# Side chains at a nanobody interface with a DUF542 protein

A phenylalanine stands out from one helix of our target, a DUF542 domain-containing protein, and the starting nanobody gathers CDR1, CDR2 and framework side chains around it. CDR1 and CDR3 also reach another helix and the target's C-terminal tail. All structures and outcomes here are computed rather than measured, and real binding may differ.

Target: MTTATQSIREIVSSQPTAAAVLQRFDIDVCAQANESLNEACAHLQLSIEQVMEKLEDGAGMQDGARRANPSEFTPSRLIQHIVRVHHKNVRQELPQLVEMAHAIADKHSERAPELRKVELLVAELHAEMCEHLRKEEHVLFPYIAQVDEAPLLAFRPPQQCFSQVGQPVFVMVQEHERALLMLTELRQLTNDFKPPVWACAGFAALYEGMRGFATNLEEHIRLENDVLFPQAIAMEAELMQPGLVQAGAQ

Starting nanobody: EVQLLESGGGEVQPGGSLRLSCAASGFTSLVPFSSWYRQAPGKQREWVSTIFANGNTYYAESVKGRFTISRDNAKNTLYLQMSSLRAEDTAVYYCAKMVVVRDPSTGIYRLEYYWGQGTLVTVKP

Folding the sequences together gives this model.
Amino acid sequence: MTTATQSIREIVSSQPTAAAVLQRFDIDVCAQANESLNEACAHLQLSIEQVMEKLEDGAGMQDGARRANPSEFTPSRLIQHIVRVHHKNVRQELPQLVEMAHAIADKHSERAPELRKVELLVAELHAEMCEHLRKEEHVLFPYIAQVDEAPLLAFRPPQQCFSQVGQPVFVMVQEHERALLMLTELRQLTNDFKPPVWACAGFAALYEGMRGFATNLEEHIRLENDVLFPQAIAMEAELMQPGLVQAGAQ
Amino acid sequence: EVQLLESGGGEVQPGGSLRLSCAASGFTSLVPFSSWYRQAPGKQREWVSTIFANGNTYYAESVKGRFTISRDNAKNTLYLQMSSLRAEDTAVYYCAKMVVVRDPSTGIYRLEYYWGQGTLVTVKP
């Protein structure tokens, strides 16, 4: 009937994201494989309801992301969506755009001198995004996930009595602003990614690739700036001093 | 009503010092950080410095070692101590506070900046 009575082995086998979720709760998916989720949670003094909630968040990212509104996800579910959809897109597409921009500028810069500026901007954006993603994935997002999971018995409130998330959020938002300014400059240089009528297929492919990348990056930044980061700061504040955010509308 | 009021601007010789103040009132919500920005004529607004709720500070590279951000919680006032001023520091300086707000109709949290009206700093040539 419910996930609560399934063994850890069954859960991990049926839900591809489950091993990572359970490991964050300190459930040893190998040693406890034959325990039910009920038993594993009781052994570790975890709230089974909260663990099931996070398992459902992960499963929704596998299937529901096609139709669900990411703005309604929990922070942990939204992180998984951002990494799987948007960070993956950056890593797959941006290096290829750097190579294409270089090749097209080499071929056509005499006739379209703006291509040298396009090449430089795409390379700069690539370098900045690589470091940006690393900071988010290795430092900021794990912390946000930990804060989101803090009501669980396995996680205690942060050792420090002051906010730790505001500072890295500020840095990420500043880096997002710079990335968006670079996209605006790219749109200006390329007449909104419209190749000239004489452009070869490679030229047109570069511009279409940049258009798709820009659209993906803009949504990526919106989800982080407007959805993830405000929730992360608010949740952390509630852990530190319950009720601190309640009067935000005044 | 939320209000931010800057003061302390004026004319100064190169190498001189000024202290800007930003008096805040009406803030009842979480303020994760407060910042100074500036805008020179004909240029876009530029970040200068930020102080976080925990007291940590960040500075733009162009002002590191010359400017110090601080606050006085008893007076609900944010400060920017500026020294070794240069002609390129001429700008209107704005105080900004980041507030986390909860939309009562949706329950969704948002980050909102509140801005002062600015105070002019002129460093004479």

Residues are numbered sequentially along each chain, without an antibody scheme. Every mutation is in the nanobody and is made on the working design, the best so far.

## 1. Positions 30 and 52

Leu30 rests on the target's Leu244 and Val245, and Phe52 on its Gly166, Gln167 and Phe170. With isoleucine in place of Leu30 and leucine in place of Phe52, should we expect to keep, gain or lose binding?

We are likely to lose binding. Ile30 adds target Ala237, but Leu52 misses Gly166, and the binder's Tyr58 stops packing against Gln167. Either mutation could be responsible.

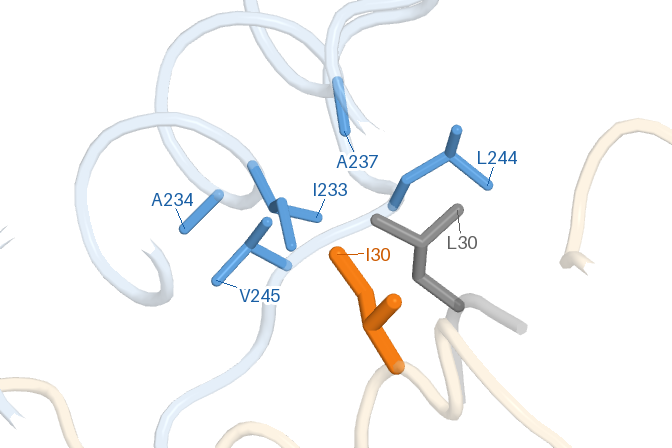
Isoleucine (orange) in place of Leu30 (gray), with target residues including Ala237, Leu244 and Val245 in blue. In every panel, a dashed line is a polar contact in that particular model; the text goes by what most predictions agree on, which may be fewer bonds.

## 2. Positions 52 and 110

Take glutamine in place of Phe52, which covers target Gly166, Gln167 and Phe170, and phenylalanine in place of Arg110, which grazes target Pro230. Is this variant an upgrade or a downgrade?

A large predicted downgrade, with no reliable bound arrangement. Losing the ring at 52 may matter, but the mutations cannot be separated.

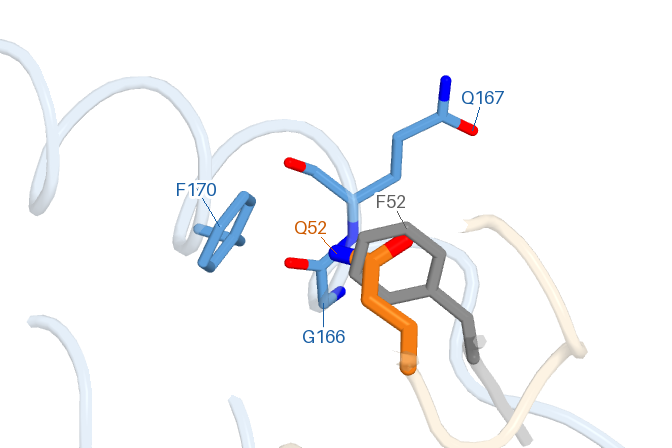
Glutamine in place of Phe52, with target Gly166, Gln167 and Phe170.

## 3. Positions 33 and 113

Phe33 lies against target Phe170, which Tyr113 only brushes. Would methionine in place of Phe33 and phenylalanine in place of Tyr113 bind better or worse than the working design?

Far worse, by prediction. The nanobody has no convincing placement, so contacts cannot tell us why.

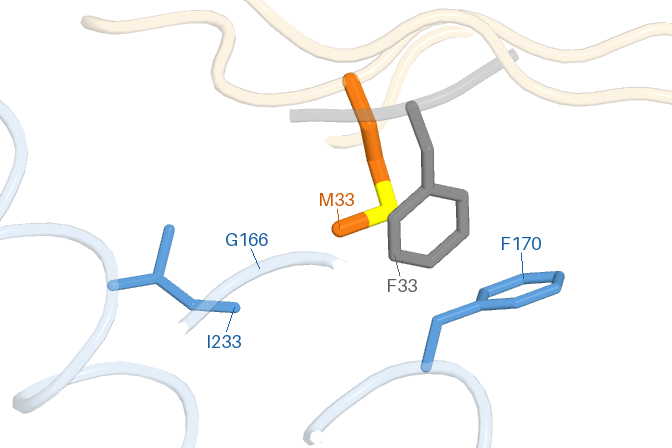
Methionine in place of Phe33, with target Gly166, Phe170 and Ile233.

## 4. Positions 28 and 50

Thr28 has no lasting contact, while Thr50 meets target Phe170. What happens to binding with isoleucine in place of Thr28 and histidine in place of Thr50?

A large loss is expected, and the complex becomes uncertain. Histidine may crowd Phe170, though this pair does not isolate it.

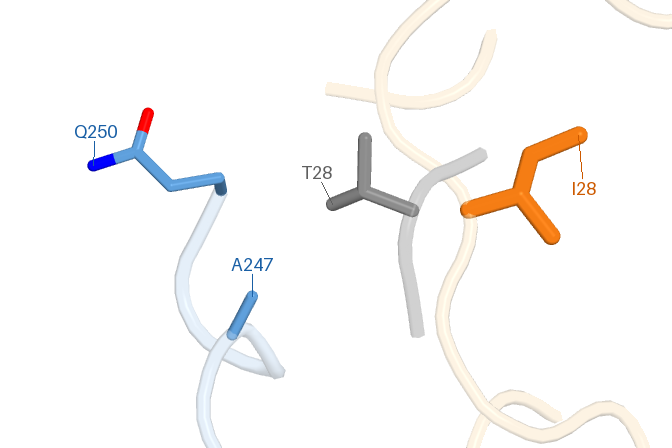
Isoleucine in place of Thr28, laid onto the working design's pose, with target Ala247 and Gln250.

## 5. Position 113

Is phenylalanine in place of Tyr113, at the fringe of target Phe170, an upgrade or a downgrade on its own?

Neither; the prediction is a sideways move, and tyrosine stays. Phe113 makes no persistent contact. The binder's Leu30 gains a backbone hydrogen bond to target Leu244, while its Tyr58 leaves Val171. The hydroxyl seems dispensable, which casts suspicion on Met33 in variant 3.

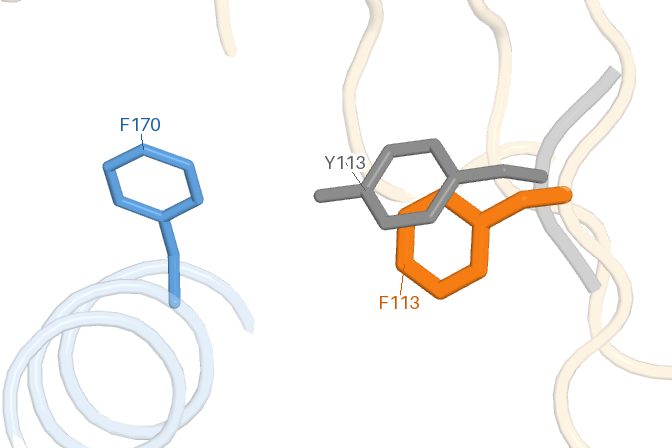
Phenylalanine in place of Tyr113, with target Phe170.

## 6. Position 54

Asn54 leans on Phe162 in a target loop. Would isoleucine in place of Asn54 bind better or worse?

Worse, in the model, although Ile54 touches both Phe162 and Ser163, and the binder's Thr28 gains a hydrogen bond to target Gln246. The contacts do not explain the decline.

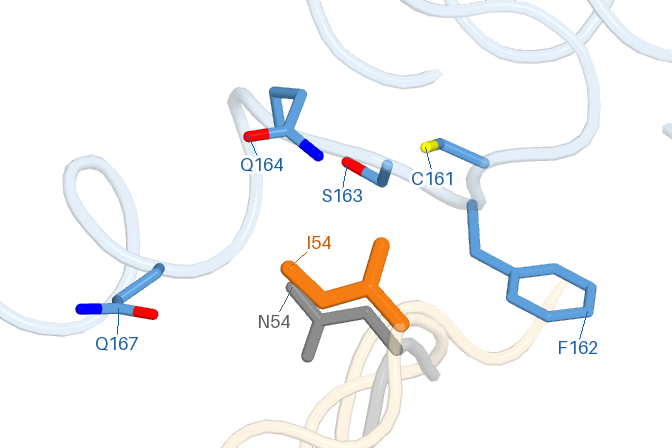
Isoleucine in place of Asn54, with target Phe162, Ser163 and their neighbours.

## 7. Positions 32 and 58

Pro32 sits on target Ile233. Tyr58 hydrogen-bonds to target Gln167 and lies against it, Phe170 and Val171. Do valine in place of Pro32 and lysine in place of Tyr58 keep, gain or lose binding?

They are likely to gain it, and both enter the working design. Val32 still meets Ile233, while Lys58 retains only Phe170, so the contacts offer no clear reason. Replacing proline may relax CDR1, but neither mutation can be credited alone.

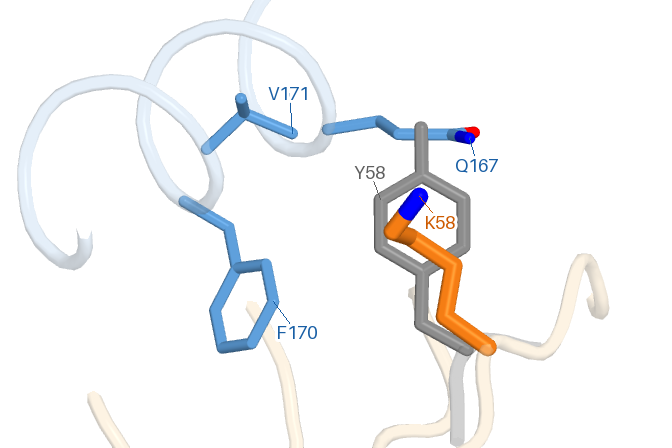
Lysine in place of Tyr58, with target Gln167, Phe170 and Val171.

## 8. Position 108

Ile108, in CDR3, has no regular partner on the target. Is arginine in place of Ile108 an upgrade or a downgrade?

A predicted upgrade, and it is carried forward. Arg108 skims target Ser71, Glu72, Phe73 and Gln231. The binder's Ser29 now rests on Gln246, and its Leu30 forms a backbone hydrogen bond with Leu244. A long, positive side chain may suit this polar edge near Glu72.

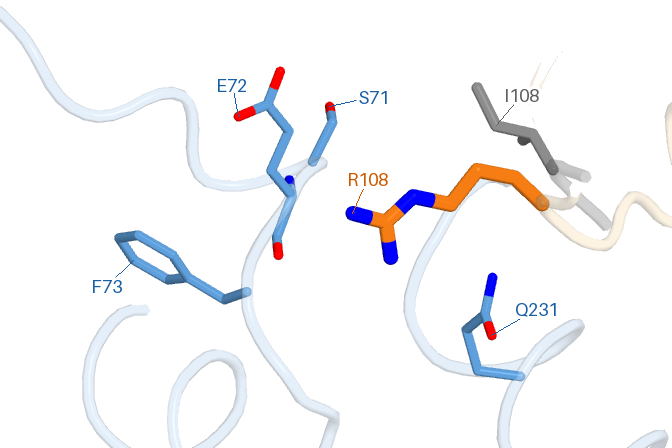
Arginine in place of Ile108, with target Ser71, Glu72, Phe73 and Gln231.

## 9. Position 104

Pro104 lightly touches Gly248 and Gln250 in the target's tail. Would tyrosine in place of Pro104 bind better or worse?

Neither; predicted binding is about the same, and proline stays. Tyr104 and the binder's Val101 settle against target Ala247, but its Arg102 loses a backbone hydrogen bond to Gly248. These changes may cancel.

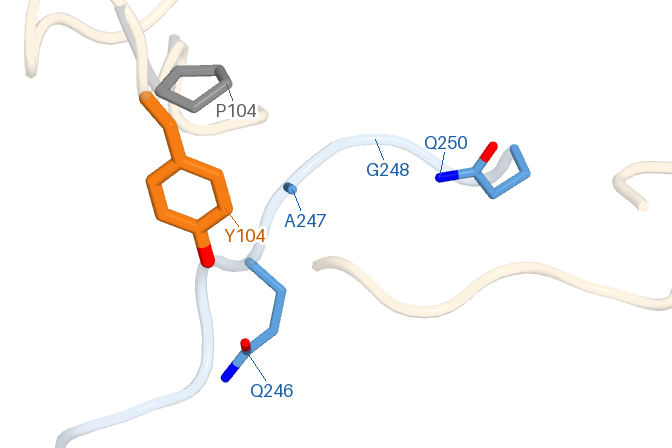
Tyrosine in place of Pro104, with target Gln246, Ala247, Gly248 and Gln250.

## 10. Position 33

Return to the ring lying against target Phe170. With only methionine in place of Phe33, is binding kept, gained or lost?

Some is likely lost. Met33 still reaches Phe170, but the binder's Thr50 and Lys58 no longer do. A flat ring may organize this cluster better than a flexible chain can.

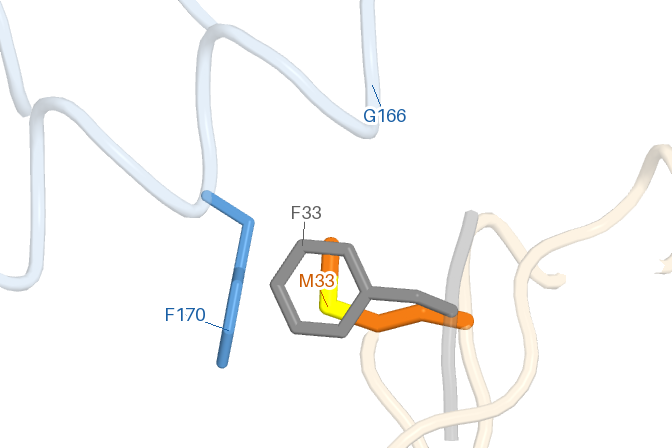
Methionine in place of Phe33, with target Gly166 and Phe170.

## 11. Position 30

Leu30 now holds target Leu244 through packing and a backbone hydrogen bond. Is isoleucine in place of Leu30, alone, an upgrade or a downgrade?

A computed downgrade. Ile30 touches Leu244 and Val245, but the hydrogen bond goes and the nanobody shifts. Its Ser29 lets go of Gln246, and its Val100 of Val245. Branching next to the backbone probably fits this spot poorly.

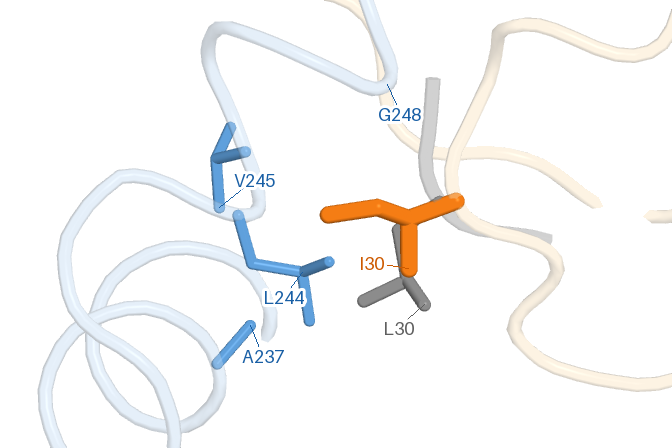
Isoleucine in place of Leu30, with target Ala237, Leu244, Val245 and Gly248.

## 12. Positions 100 and 108

Val100 nestles among target Ile233, Ala234 and Val245, while Arg108 brushes the patch around Glu72. Would phenylalanine in place of Val100 and proline in place of Arg108 bind better or worse?

Far worse, the prediction says, and no dependable complex emerges. The ring may be too large, or proline may distort CDR3, or both.

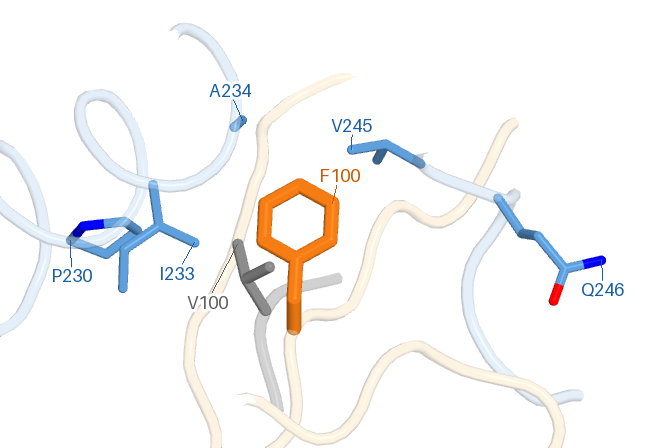
Phenylalanine in place of Val100, with target residues including Ile233, Ala234 and Val245.

## 13. Positions 52 and 53

Phe52 spans target Gly166, Gln167 and Phe170, while Ala53 makes no consistent contact. How should binding respond to leucine in place of Phe52 and glycine in place of Ala53?

It is likely to weaken. Leu52 again misses Gly166, and Gly53 only grazes target Phe162. The binder's Val32 picks up Gly166 and its Asn54 hydrogen-bonds to Gln167, but its Leu30 stops packing against Leu244. Both Leu52 variants suggest that the ring matters, though neither tests it alone.

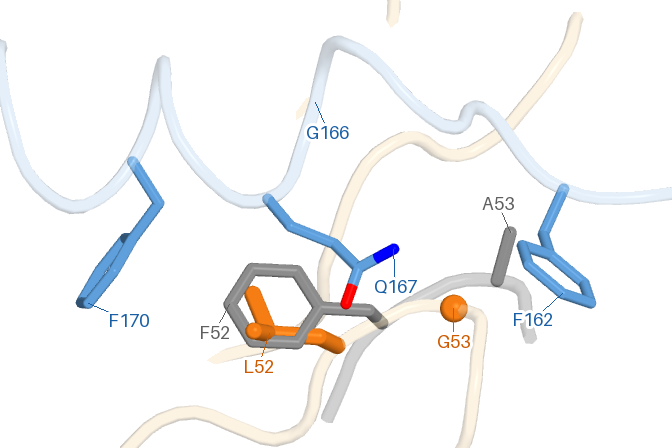
Leucine in place of Phe52 and glycine in place of Ala53, with target Phe162, Gly166, Gln167 and Phe170.

## 14. Position 50

The small Thr50 sits directly against target Phe170. Is methionine in place of Thr50 an upgrade or a downgrade?

A steep predicted downgrade, without a trustworthy placement on the target. Together with the histidine variant, this suggests there is little spare room here.

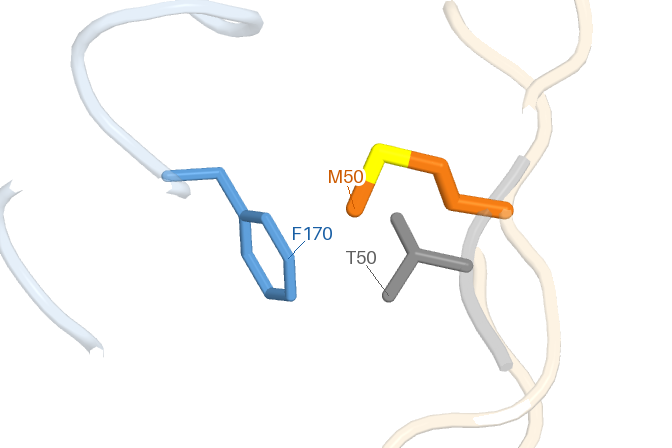
Methionine in place of Thr50, with target Phe170.

## 15. Position 33

Phe33 has target Phe170 as its packing partner. Would tryptophan in place of Phe33 bind better or worse?

Better, by prediction, and it joins the working design. Trp33 keeps Phe170 and extends to target Gly166 and Val169. Since methionine fares worse here, a broad aromatic face appears to suit this helix.

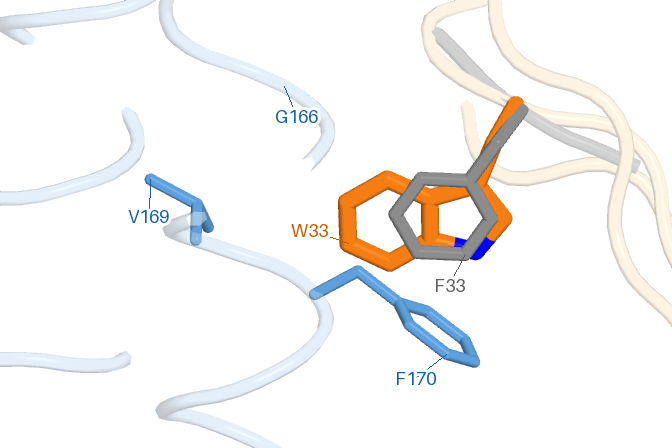
Tryptophan in place of Phe33, with target Gly166, Val169 and Phe170.

## 16. Position 102

Arg102 forms backbone hydrogen bonds with target Gln246 and Gly248. Should tryptophan in place of Arg102 keep, gain or lose binding?

It is likely to keep it, and arginine stays. Trp102 merely brushes Gln246, and the binder's Ser29 and Leu30 lose their hydrogen bonds to the tail, while its Tyr109 gains one to Gln231. Individual bonds to the tail may be replaceable.

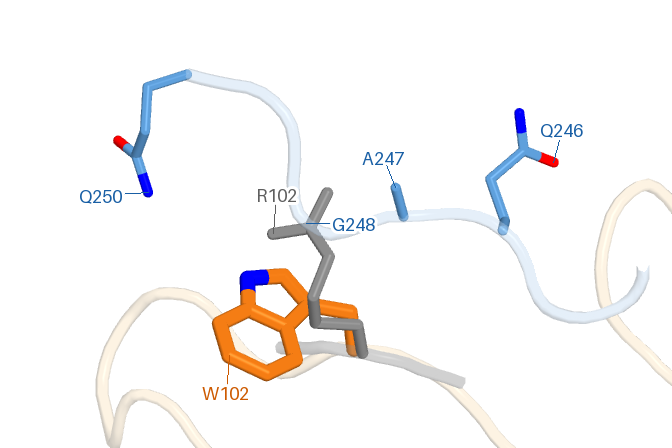
Tryptophan in place of Arg102, with target Gln246, Ala247, Gly248 and Gln250.

## What the predictions favor

The best design overall is variant 15, which carries Val32, Trp33, Lys58 and Arg108. Its interface is modelled with confidence, and it is predicted to bind far better than the start.

Final nanobody: EVQLLESGGGEVQPGGSLRLSCAASGFTSLVVWSSWYRQAPGKQREWVSTIFANGNTKYAESVKGRFTISRDNAKNTLYLQMSSLRAEDTAVYYCAKMVVVRDPSTGRYRLEYYWGQGTLVTVKP

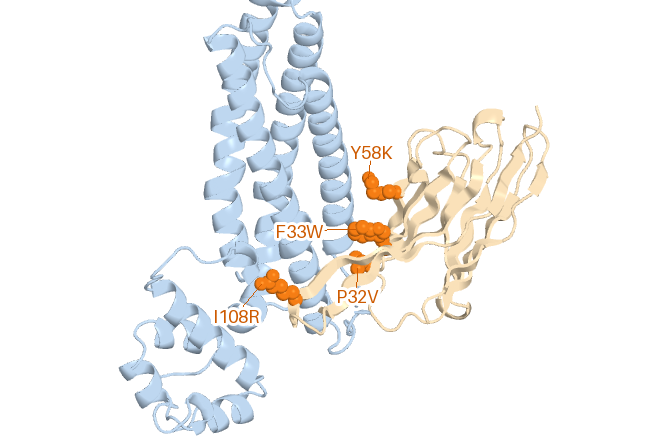
The final complex, with the target pale blue, the binder pale orange and side chains that differ from the start as orange spheres.

So what does this target want? The predictions favor a close fit around its Phe170, made by the binder's Trp33, Trp47, Thr50, Phe52 and Lys58. Position 33 does best with a broad aromatic ring, and position 50 with its small threonine. Position 52 probably needs its ring too, although that evidence comes from paired mutations, as does the support for Val32 and Lys58. Nearby, Asn56 hydrogen-bonds to target Gln167, and asparagine is preferred to isoleucine at 54.

A second, largely hydrophobic patch includes the target's Pro230, Ile233, Ala234, Leu244 and Val245. The binder covers it with Leu30, Val32, Val100, Tyr109 and Leu111, while Ser29, Leu30, Arg102 and Arg110 hydrogen-bond to the tail's backbone. At the polar rim, arginine is favored at 108. The mutations tried alone at 102, 104 and 113 make little difference.

The predictions argue against bulk at 50, a flexible chain at 33 and isoleucine at 30, and against combining phenylalanine at 100 with proline at 108. They favor side chains shaped to each site, since extra contacts alone do not reliably improve modelled binding.